Side-chain swaps in a nanobody against a DUF2949 domain-containing protein

The target was a DUF2949 domain-containing protein from Cyanobacteriota.

Target sequence: MRAPTQNELIRFIDQEIDISPDSLAMAIRQSQTSLGSLPMILWQYGLVNLNQLEKIFVWLEDFDTI

Starting nanobody, numbered sequentially along the chain: QVQLQESGGGLVQAGGSLRLSCAASAATVTLLVVGWYRQAPGKERAAAAAARGRRGQLAADSVKGRFTISRDNAKNTVYLQMNSLKPEDTAVYYCAAVIRENRNRDYWGQGTQVTVSS

The two are predicted to dock like this:
Amino acid sequence: MRAPTQNELIRFIDQEIDISPDSLAMAIRQSQTSLGSLPMILWQYGLVNLNQLEKIFVWLEDFDTI
Amino acid sequence: QVQLQESGGGLVQAGGSLRLSCAASAATVTLLVVGWYRQAPGKERAAAAAARGRRGQLAADSVKGRFTISRDNAKNTVYLQMNSLKPEDTAVYYCAAVIRENRNRDYWGQGTQVTVSS
Repeated sequence: MRAPTQNELIRFIDQEIDISPDSLAMAIRQSQTSLGSLPMILWQYGLVNLNQLEKIFVWLEDFDTI
Repeated sequence: QVQLQESGGGLVQAGGSLRLSCAASAATVTLLVVGWYRQAPGKERAAAAAARGRRGQLAADSVKGRFTISRDNAKNTVYLQMNSLKPEDTAVYYCAAVIRENRNRDYWGQGTQVTVSS
């Protein structure tokens, strides 16, 4: 198993999560200038709800399991 | 119908600790991601902390390092441990969860008041 790249995570969010491109772009910029991860930034700024956060966590776990 | 219930709120002095509980009404449901939100007086409800499974603890910058989530699957209960509390942590705290049995929606509790005095 391998860790996902940032680009793979961004592609998943863009394709599977109903979020505006402007909100996603802002969250990406914030993740580059802070210690927070992209999912943390999306969730704490209210750009994703809990259902969407669950989908992100499930996708990330698929990369971490054997 | 599934219901979530918060408990453990109250009045505490700054620097103190509280542990909130979030319990599901039915023992047969499986909690997936659980999030804690808070709404301070005059403010919009905001994300505080969330967790899923054995991985993925998230915390807002304002509570990072002070709030942690644990769970007791046998009791179908999730806990929010709040340490080093500050007056600005005063809010109504809500738990919310996604449930394996219906992943298309989230479920919410009624809220519990936390008041931190200086």

All structures and binding outcomes here were computed, and none was tested by experiment.

The G35S mutant showed poorer predicted binding than the starting design. Gly35, in the binder's CDR1, had only grazed target Leu50, whereas serine reached target Trp43. A hydroxyl may have been poorly suited to the space between these hydrophobic side chains. The starting sequence remained the working design.

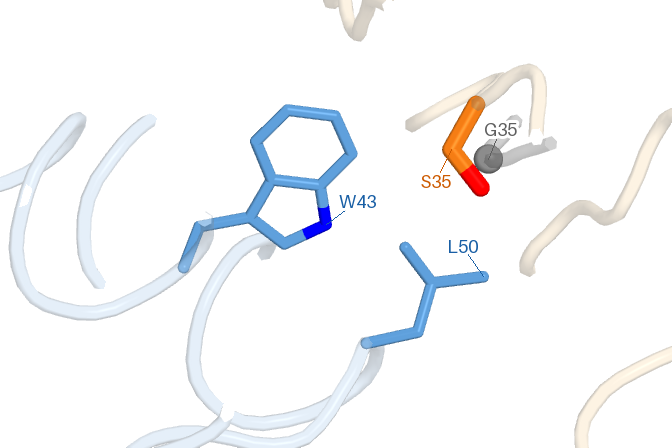
G35S near target Trp43 and Leu50, with the old side chain in gray, the new one in orange and target residues in blue. These views use one predicted model apiece and draw its polar contacts as dashes; the text counts only contacts that most of the models share.

With A96L, in CDR3, the modeled interaction was undermined. Leucine made no more contact with target Leu50 than alanine had. Meanwhile, binder Val33 lost its backbone hydrogen bond to target Glu54, and binder Arg52 stopped resting against that glutamate. The added bulk apparently disturbed other residues, and Ala96 was kept.

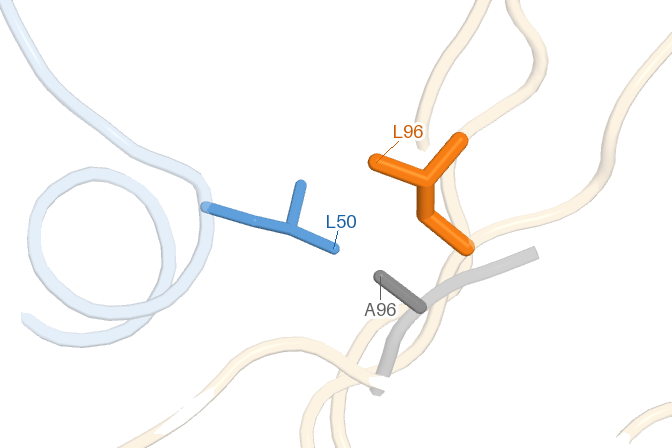
A96L beside target Leu50.

The next mutant modeled was V33T, in CDR1, and it appeared to enhance binding. Threonine, similar in shape to valine, preserved the contacts with target Leu50, Glu54 and Phe57 and the backbone hydrogen bond to Glu54. Its hydroxyl added a further bond to Glu54. Elsewhere, binder Asp106 settled against target Asn49 and bonded to the backbone of Leu50 and Asn51, while binder Tyr37 lost packing with target Trp43 and binder Arg103 lost its backbone bond to Asn51. The new polar contacts probably outweighed these losses, and V33T entered the working design.

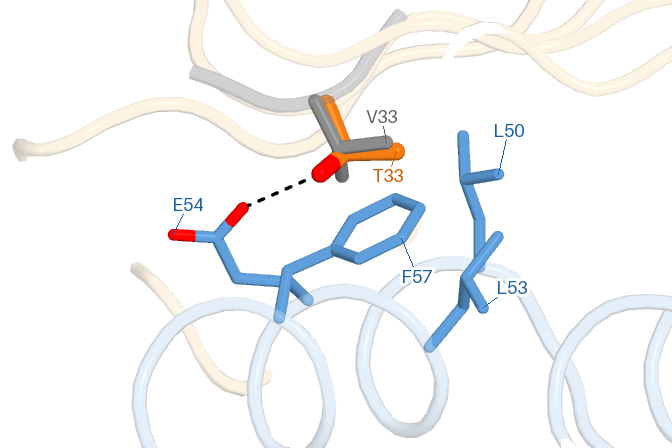
V33T among target Leu50, Leu53, Glu54 and Phe57.

The predicted outcome of L32R, in CDR1, was a loss of binding. Arginine lay against target Glu54, as leucine had, and formed a salt bridge with it. However, binder Arg103 lost its own bridge to Glu54, and binder Asp106 drew away from target Asn49. The new charge seemed merely to displace an existing partner, so Leu32 stayed.

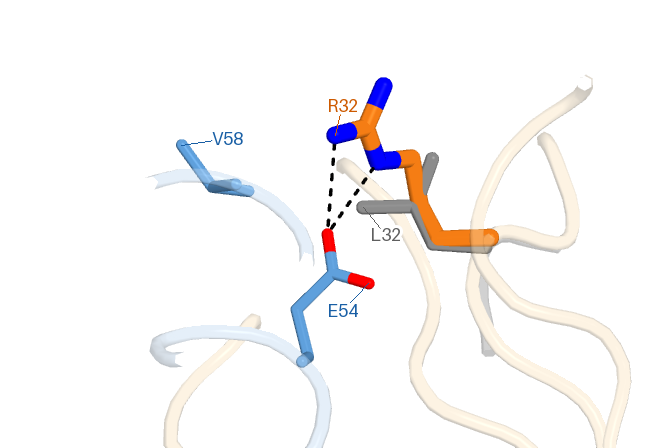
L32R with target Glu54 and Val58.

The R105K mutant showed essentially unchanged binding in the prediction. Both side chains were positively charged, and both only brushed target Asn51, suggesting that this CDR3 position contributed little directly. The swap was not adopted.

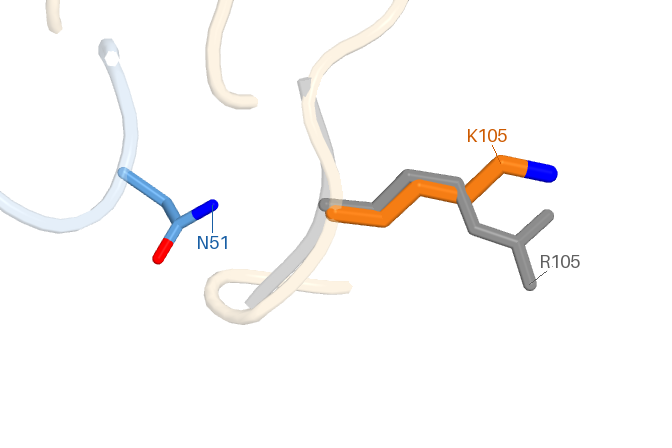
R105K near target Asn51.

With T33Y, the computed interaction was about as strong as before. Tyrosine gave up threonine's hydrogen bonds to target Glu54 but still lay against Leu50, Glu54 and Phe57, and also reached Leu53. Binder Tyr37 gained contact with target Leu50, while binder Leu58 lost Leu53 and Phe57. Broader packing by the ring plausibly compensated for the losses, and the working design kept Thr33.

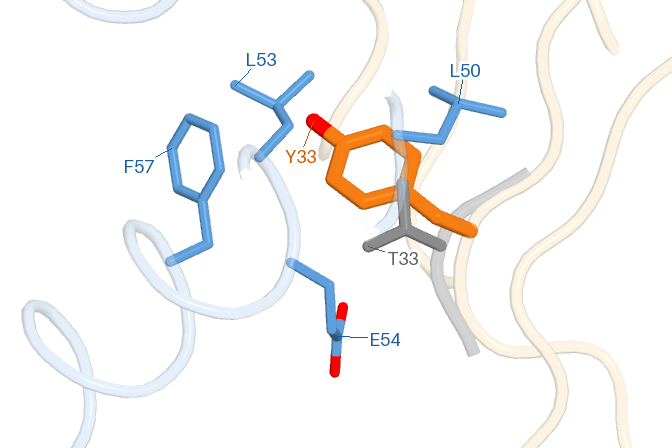
T33Y among target Leu50, Leu53, Glu54 and Phe57.

When L32Y was modeled, it appeared to impair binding. Tyrosine maintained the contact with target Glu54, and binder Tyr37 regained packing with target Trp43, but the salt bridge from binder Arg103 to Glu54 disappeared. Both larger replacements for Leu32 had thus cost the same bridge, perhaps through crowding. Leucine was retained.

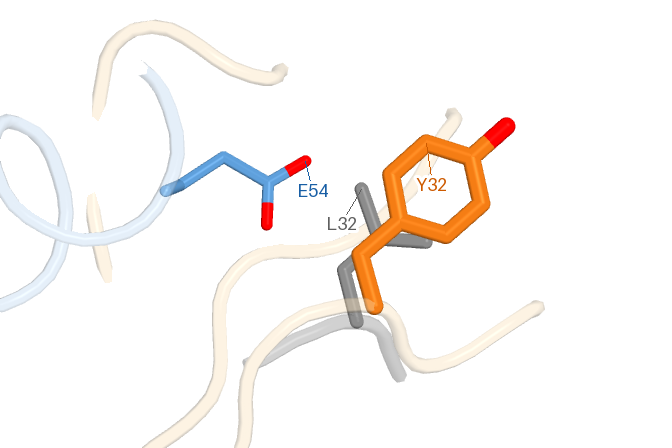
L32Y beside target Glu54.

The expected outcome of G56L, in CDR2, was no real change in binding. Glycine had scarcely reached target Phe57, whereas leucine met both Phe57 and Glu61, and binder Ala47 gained contact with target Gln44. There was evidently room for a side chain, although a purely hydrophobic one offered the glutamate no polar partner. The swap was set aside.

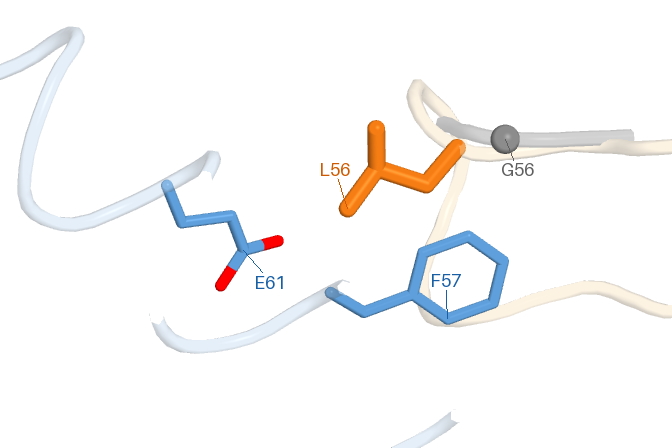
G56L with target Phe57 and Glu61.

The G35W mutant showed far poorer predicted binding, and no reliable arrangement of the complex emerged. Glycine's marginal contact with target Leu50 had probably reflected a close fit, with too little space for an indole ring. The working design was unchanged.

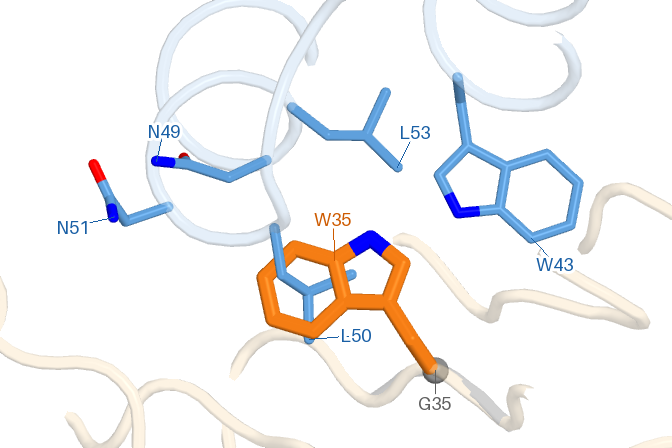
G35W laid onto the earlier design's pose, with target Trp43, Asn49, Leu50, Asn51 and Leu53.

With G35H, the modeled interaction was severely undermined, again leaving no trustworthy pose from which to read contacts. Histidine was smaller than tryptophan, but presumably still too large to fit near target Leu50. Gly35 stayed.

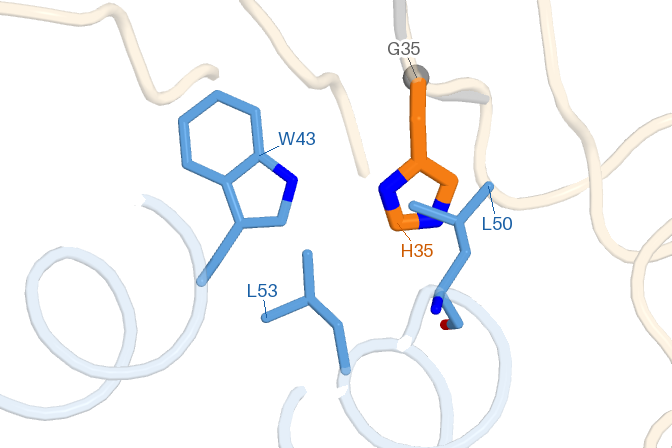
G35H laid onto the earlier design's pose, with target Trp43, Leu50 and Leu53.

Modeling of V98E, in CDR3, indicated impaired binding. Valine had nestled against target Leu50, Asn51 and Glu54, but glutamate held only Asn51, to which it hydrogen-bonded. Binder Thr33 also lost target Leu50, binder Leu58 traded target Trp43 for Pro39, and binder Ala60 left target Gln44. New contacts from binder Tyr37 to target Trp43 and binder Arg52 to target Val58 did not compensate. An acid probably suited neither the hydrophobic Leu50 nor the negative Glu54, and Val98 was kept.

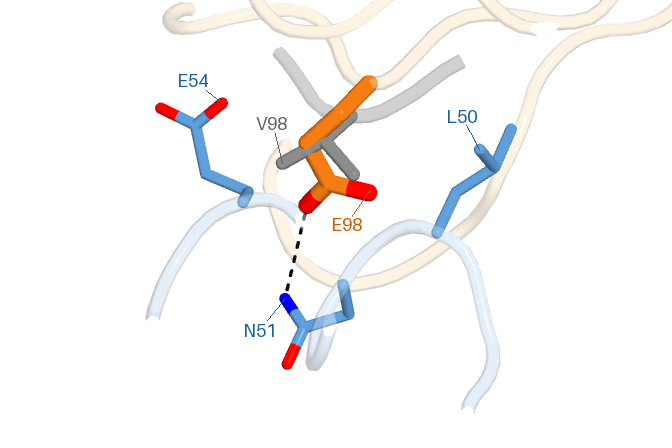
V98E with target Leu50, Asn51 and Glu54.

The computed outcome of A97I, in CDR3, was a loss of binding. Like alanine, isoleucine made only marginal contact with target Leu50, and binder Thr33 lost its backbone hydrogen bond to target Glu54. The larger residue may have shifted CDR1 without adding useful surface. It was not carried forward.

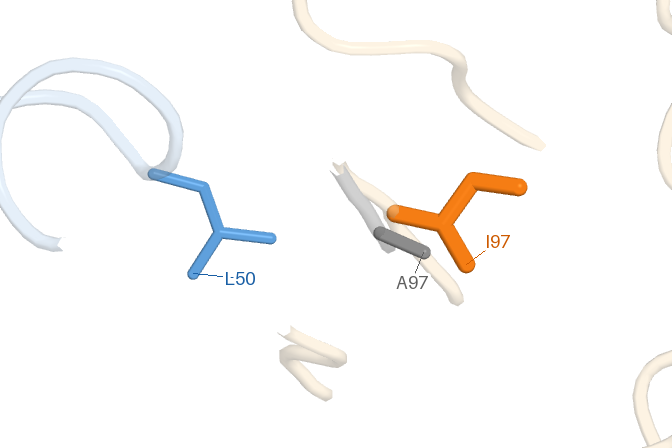
A97I near target Leu50.

The T33D mutant showed much poorer predicted binding. Aspartate lost threonine's packing and hydrogen bonds and placed a negative charge close to target Glu54. Binder Leu32 and Arg52 both lost their packing with that glutamate, and Arg52 its salt bridge, although binder Arg55 formed bridges to target Glu54 and Glu61. Since neutral threonine and tyrosine had both been accommodated, charge repulsion was the likely cause. Thr33 remained.

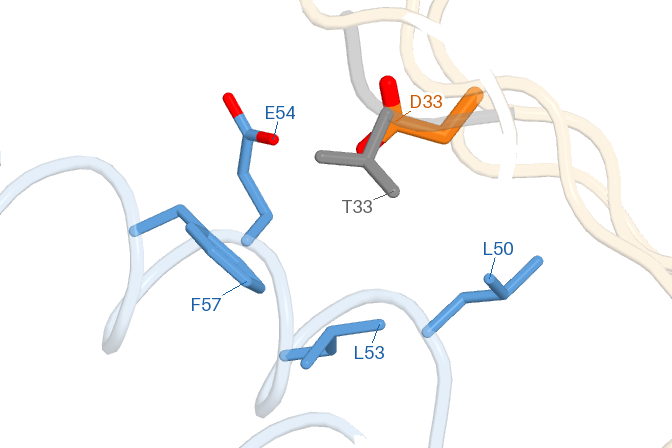
T33D among target Leu50, Leu53, Glu54 and Phe57.

With A96F, the predicted interaction was weakened. The ring hardly reached target Leu50, and the changes came elsewhere. Binder Ala60 lost contact with target Gln44, binder Asp61 lost its backbone hydrogen bond to the same residue, and binder Leu58 moved from target Trp43 to Pro39. Binder Tyr37 and Ala47 gained contact with target Trp43 and Gln44, respectively. As with leucine, bulk here seemed to unsettle the fit, so alanine stayed.

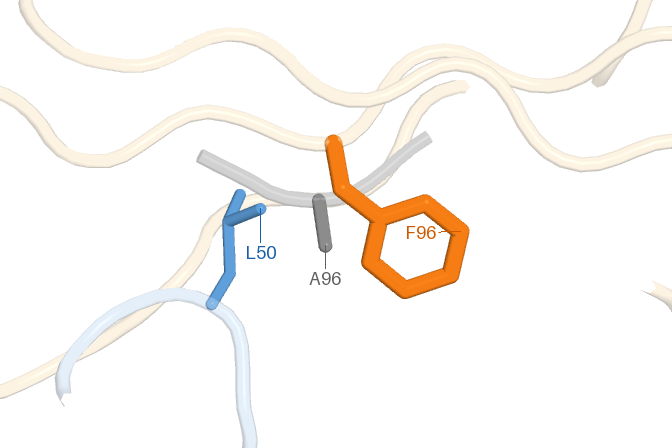
A96F beside target Leu50.

When G35N was modeled, it appeared to impair binding greatly, and the binder could not be placed on the target with confidence. Even a modest amide seemed too much for the space glycine left beside target Leu50, and its polarity may have added a penalty. The swap was discarded.

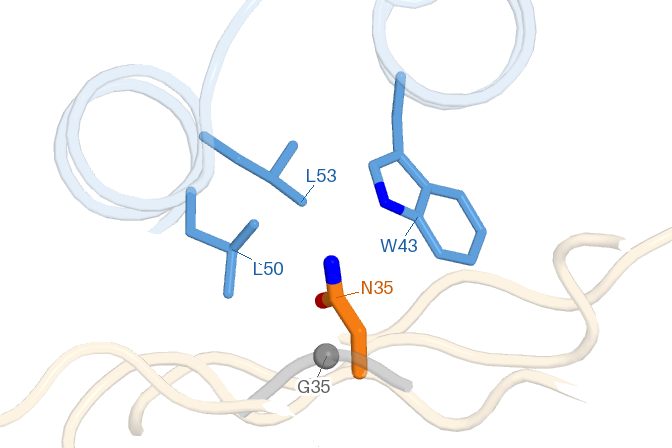
G35N with target Trp43, Leu50 and Leu53.

The predicted outcome of G35V was a loss of binding. Valine did make hydrophobic contact with target Trp43 and Leu50. However, binder Leu58 exchanged target Leu53 for Pro39, and binder Ala60 and Asp61 lost their contacts with target Gln44. Polar and nonpolar replacements had now both fared worse than glycine, pointing to limited space as the shared problem. Gly35 was retained.

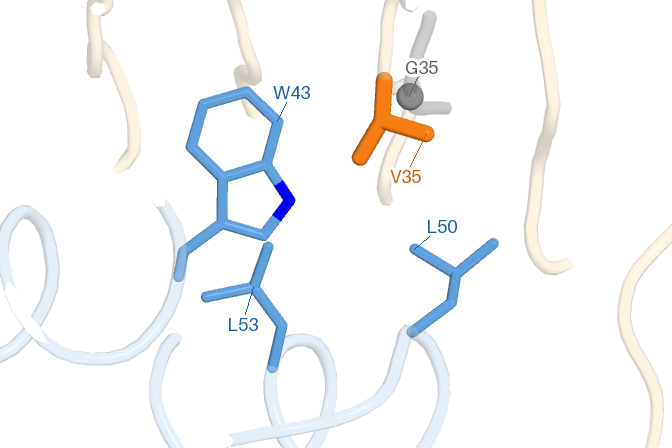
G35V with target Trp43, Leu50 and Leu53.

The G56H mutant showed better predicted binding. Where glycine had only skimmed target Phe57, histidine lay against Phe57, Leu60 and Glu61 and hydrogen-bonded to Glu61. Leucine had reached Phe57 and Glu61 without benefit, so the gain probably came from the hydrogen bond, the added contact with Leu60, or both. G56H joined V33T in the working design.

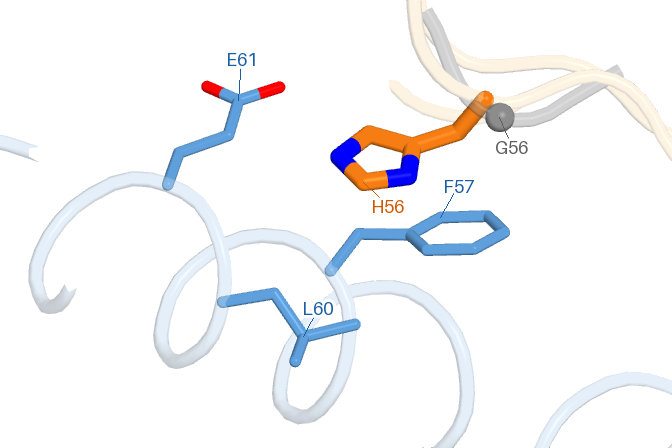
G56H with target Phe57, Leu60 and Glu61.

With R52L, in CDR2, the computed interaction was undermined. Arginine had rested against target Glu54 and Phe57 and formed salt bridges with Glu54 and Glu61. Leucine touched target Leu53 and Phe57 but could pair with neither acid. Binder Thr33 also lost Phe57 and its backbone bond to Glu54, and binder His56 lost target Leu60. The positive charge appeared to help hold this region together, and Arg52 stayed.

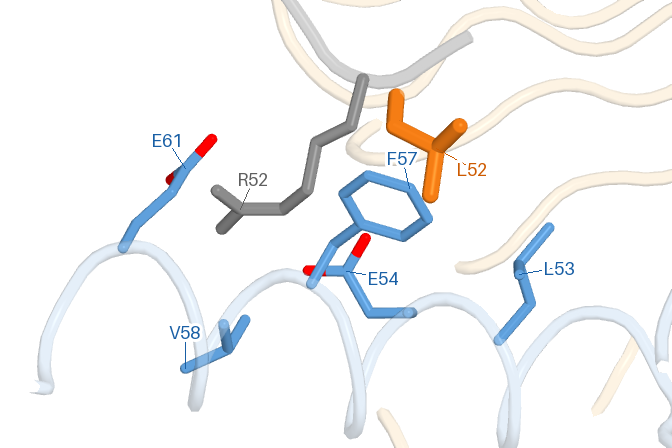
R52L among target Leu53, Glu54, Phe57, Val58 and Glu61.

Modeling of R52K suggested that binding was largely unaffected. Lysine preserved the salt bridges to target Glu54 and Glu61 and lay along Glu54, Phe57 and Glu61. Together with the leucine result, this implied that a long, positively charged side chain mattered more than arginine in particular. With no clear gain, Arg52 was kept.

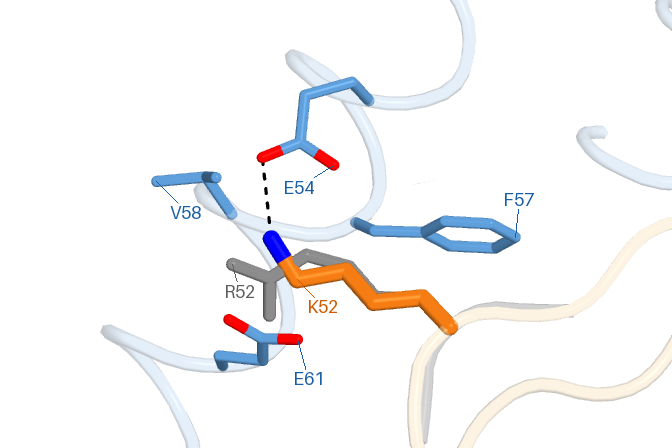
R52K with target Glu54, Phe57, Val58 and Glu61.

The best design overall carried V33T and G56H. It was predicted to bind far better than the starting nanobody, and its interface was modeled with confidence.

Final sequence: QVQLQESGGGLVQAGGSLRLSCAASAATVTLLTVGWYRQAPGKERAAAAAARGRRHQLAADSVKGRFTISRDNAKNTVYLQMNSLKPEDTAVYYCAAVIRENRNRDYWGQGTQVTVSS

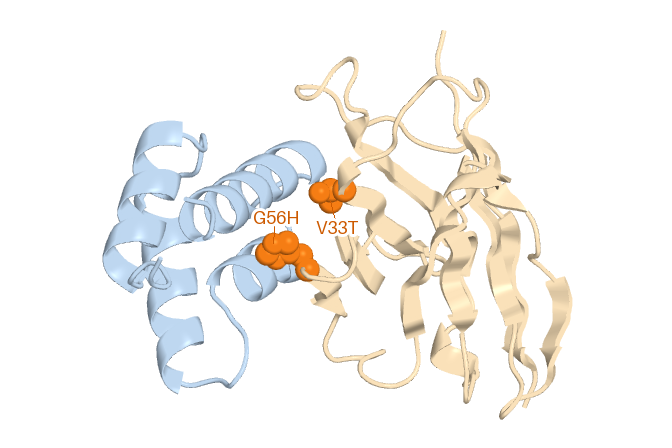
The final complex, with the target in pale blue, the binder in pale orange and the side chains that differ from the start as orange spheres.

Taken together, the predictions favored a binder that covered the target's hydrophobic helical surface while giving partners to Glu54 and Glu61. At binder position 33, they favored a neutral residue able to lie against target Leu50, Glu54 and Phe57, with threonine adding a hydrogen bond and tyrosine doing about as well. Position 52 called for arginine or lysine to bridge the glutamates, and position 56 for histidine, which combined packing with a bond to Glu61. Hydrophobic Val98 suited target Leu50, and Leu32 left room for binder Arg103 to pair with Glu54.

The rest of the modeled interface rested on residues that were never swapped. Binder Tyr37, Ala47, Ala50 and Leu58 gathered around target Trp43, with Leu58 also reaching Met40, Leu53 and Phe57. Binder Ala60 and Asp61 held target Gln44, and binder Asp106 engaged target Asn49, Leu50 and Asn51.

The predictions disfavored acids at binder positions 33 and 98, loss of the positive charge at 52, larger residues at 32, 96 and 97, and every replacement tried for Gly35. They favored adding a contact only where the existing ones around target Glu54, Leu50 and Gln44 were largely preserved.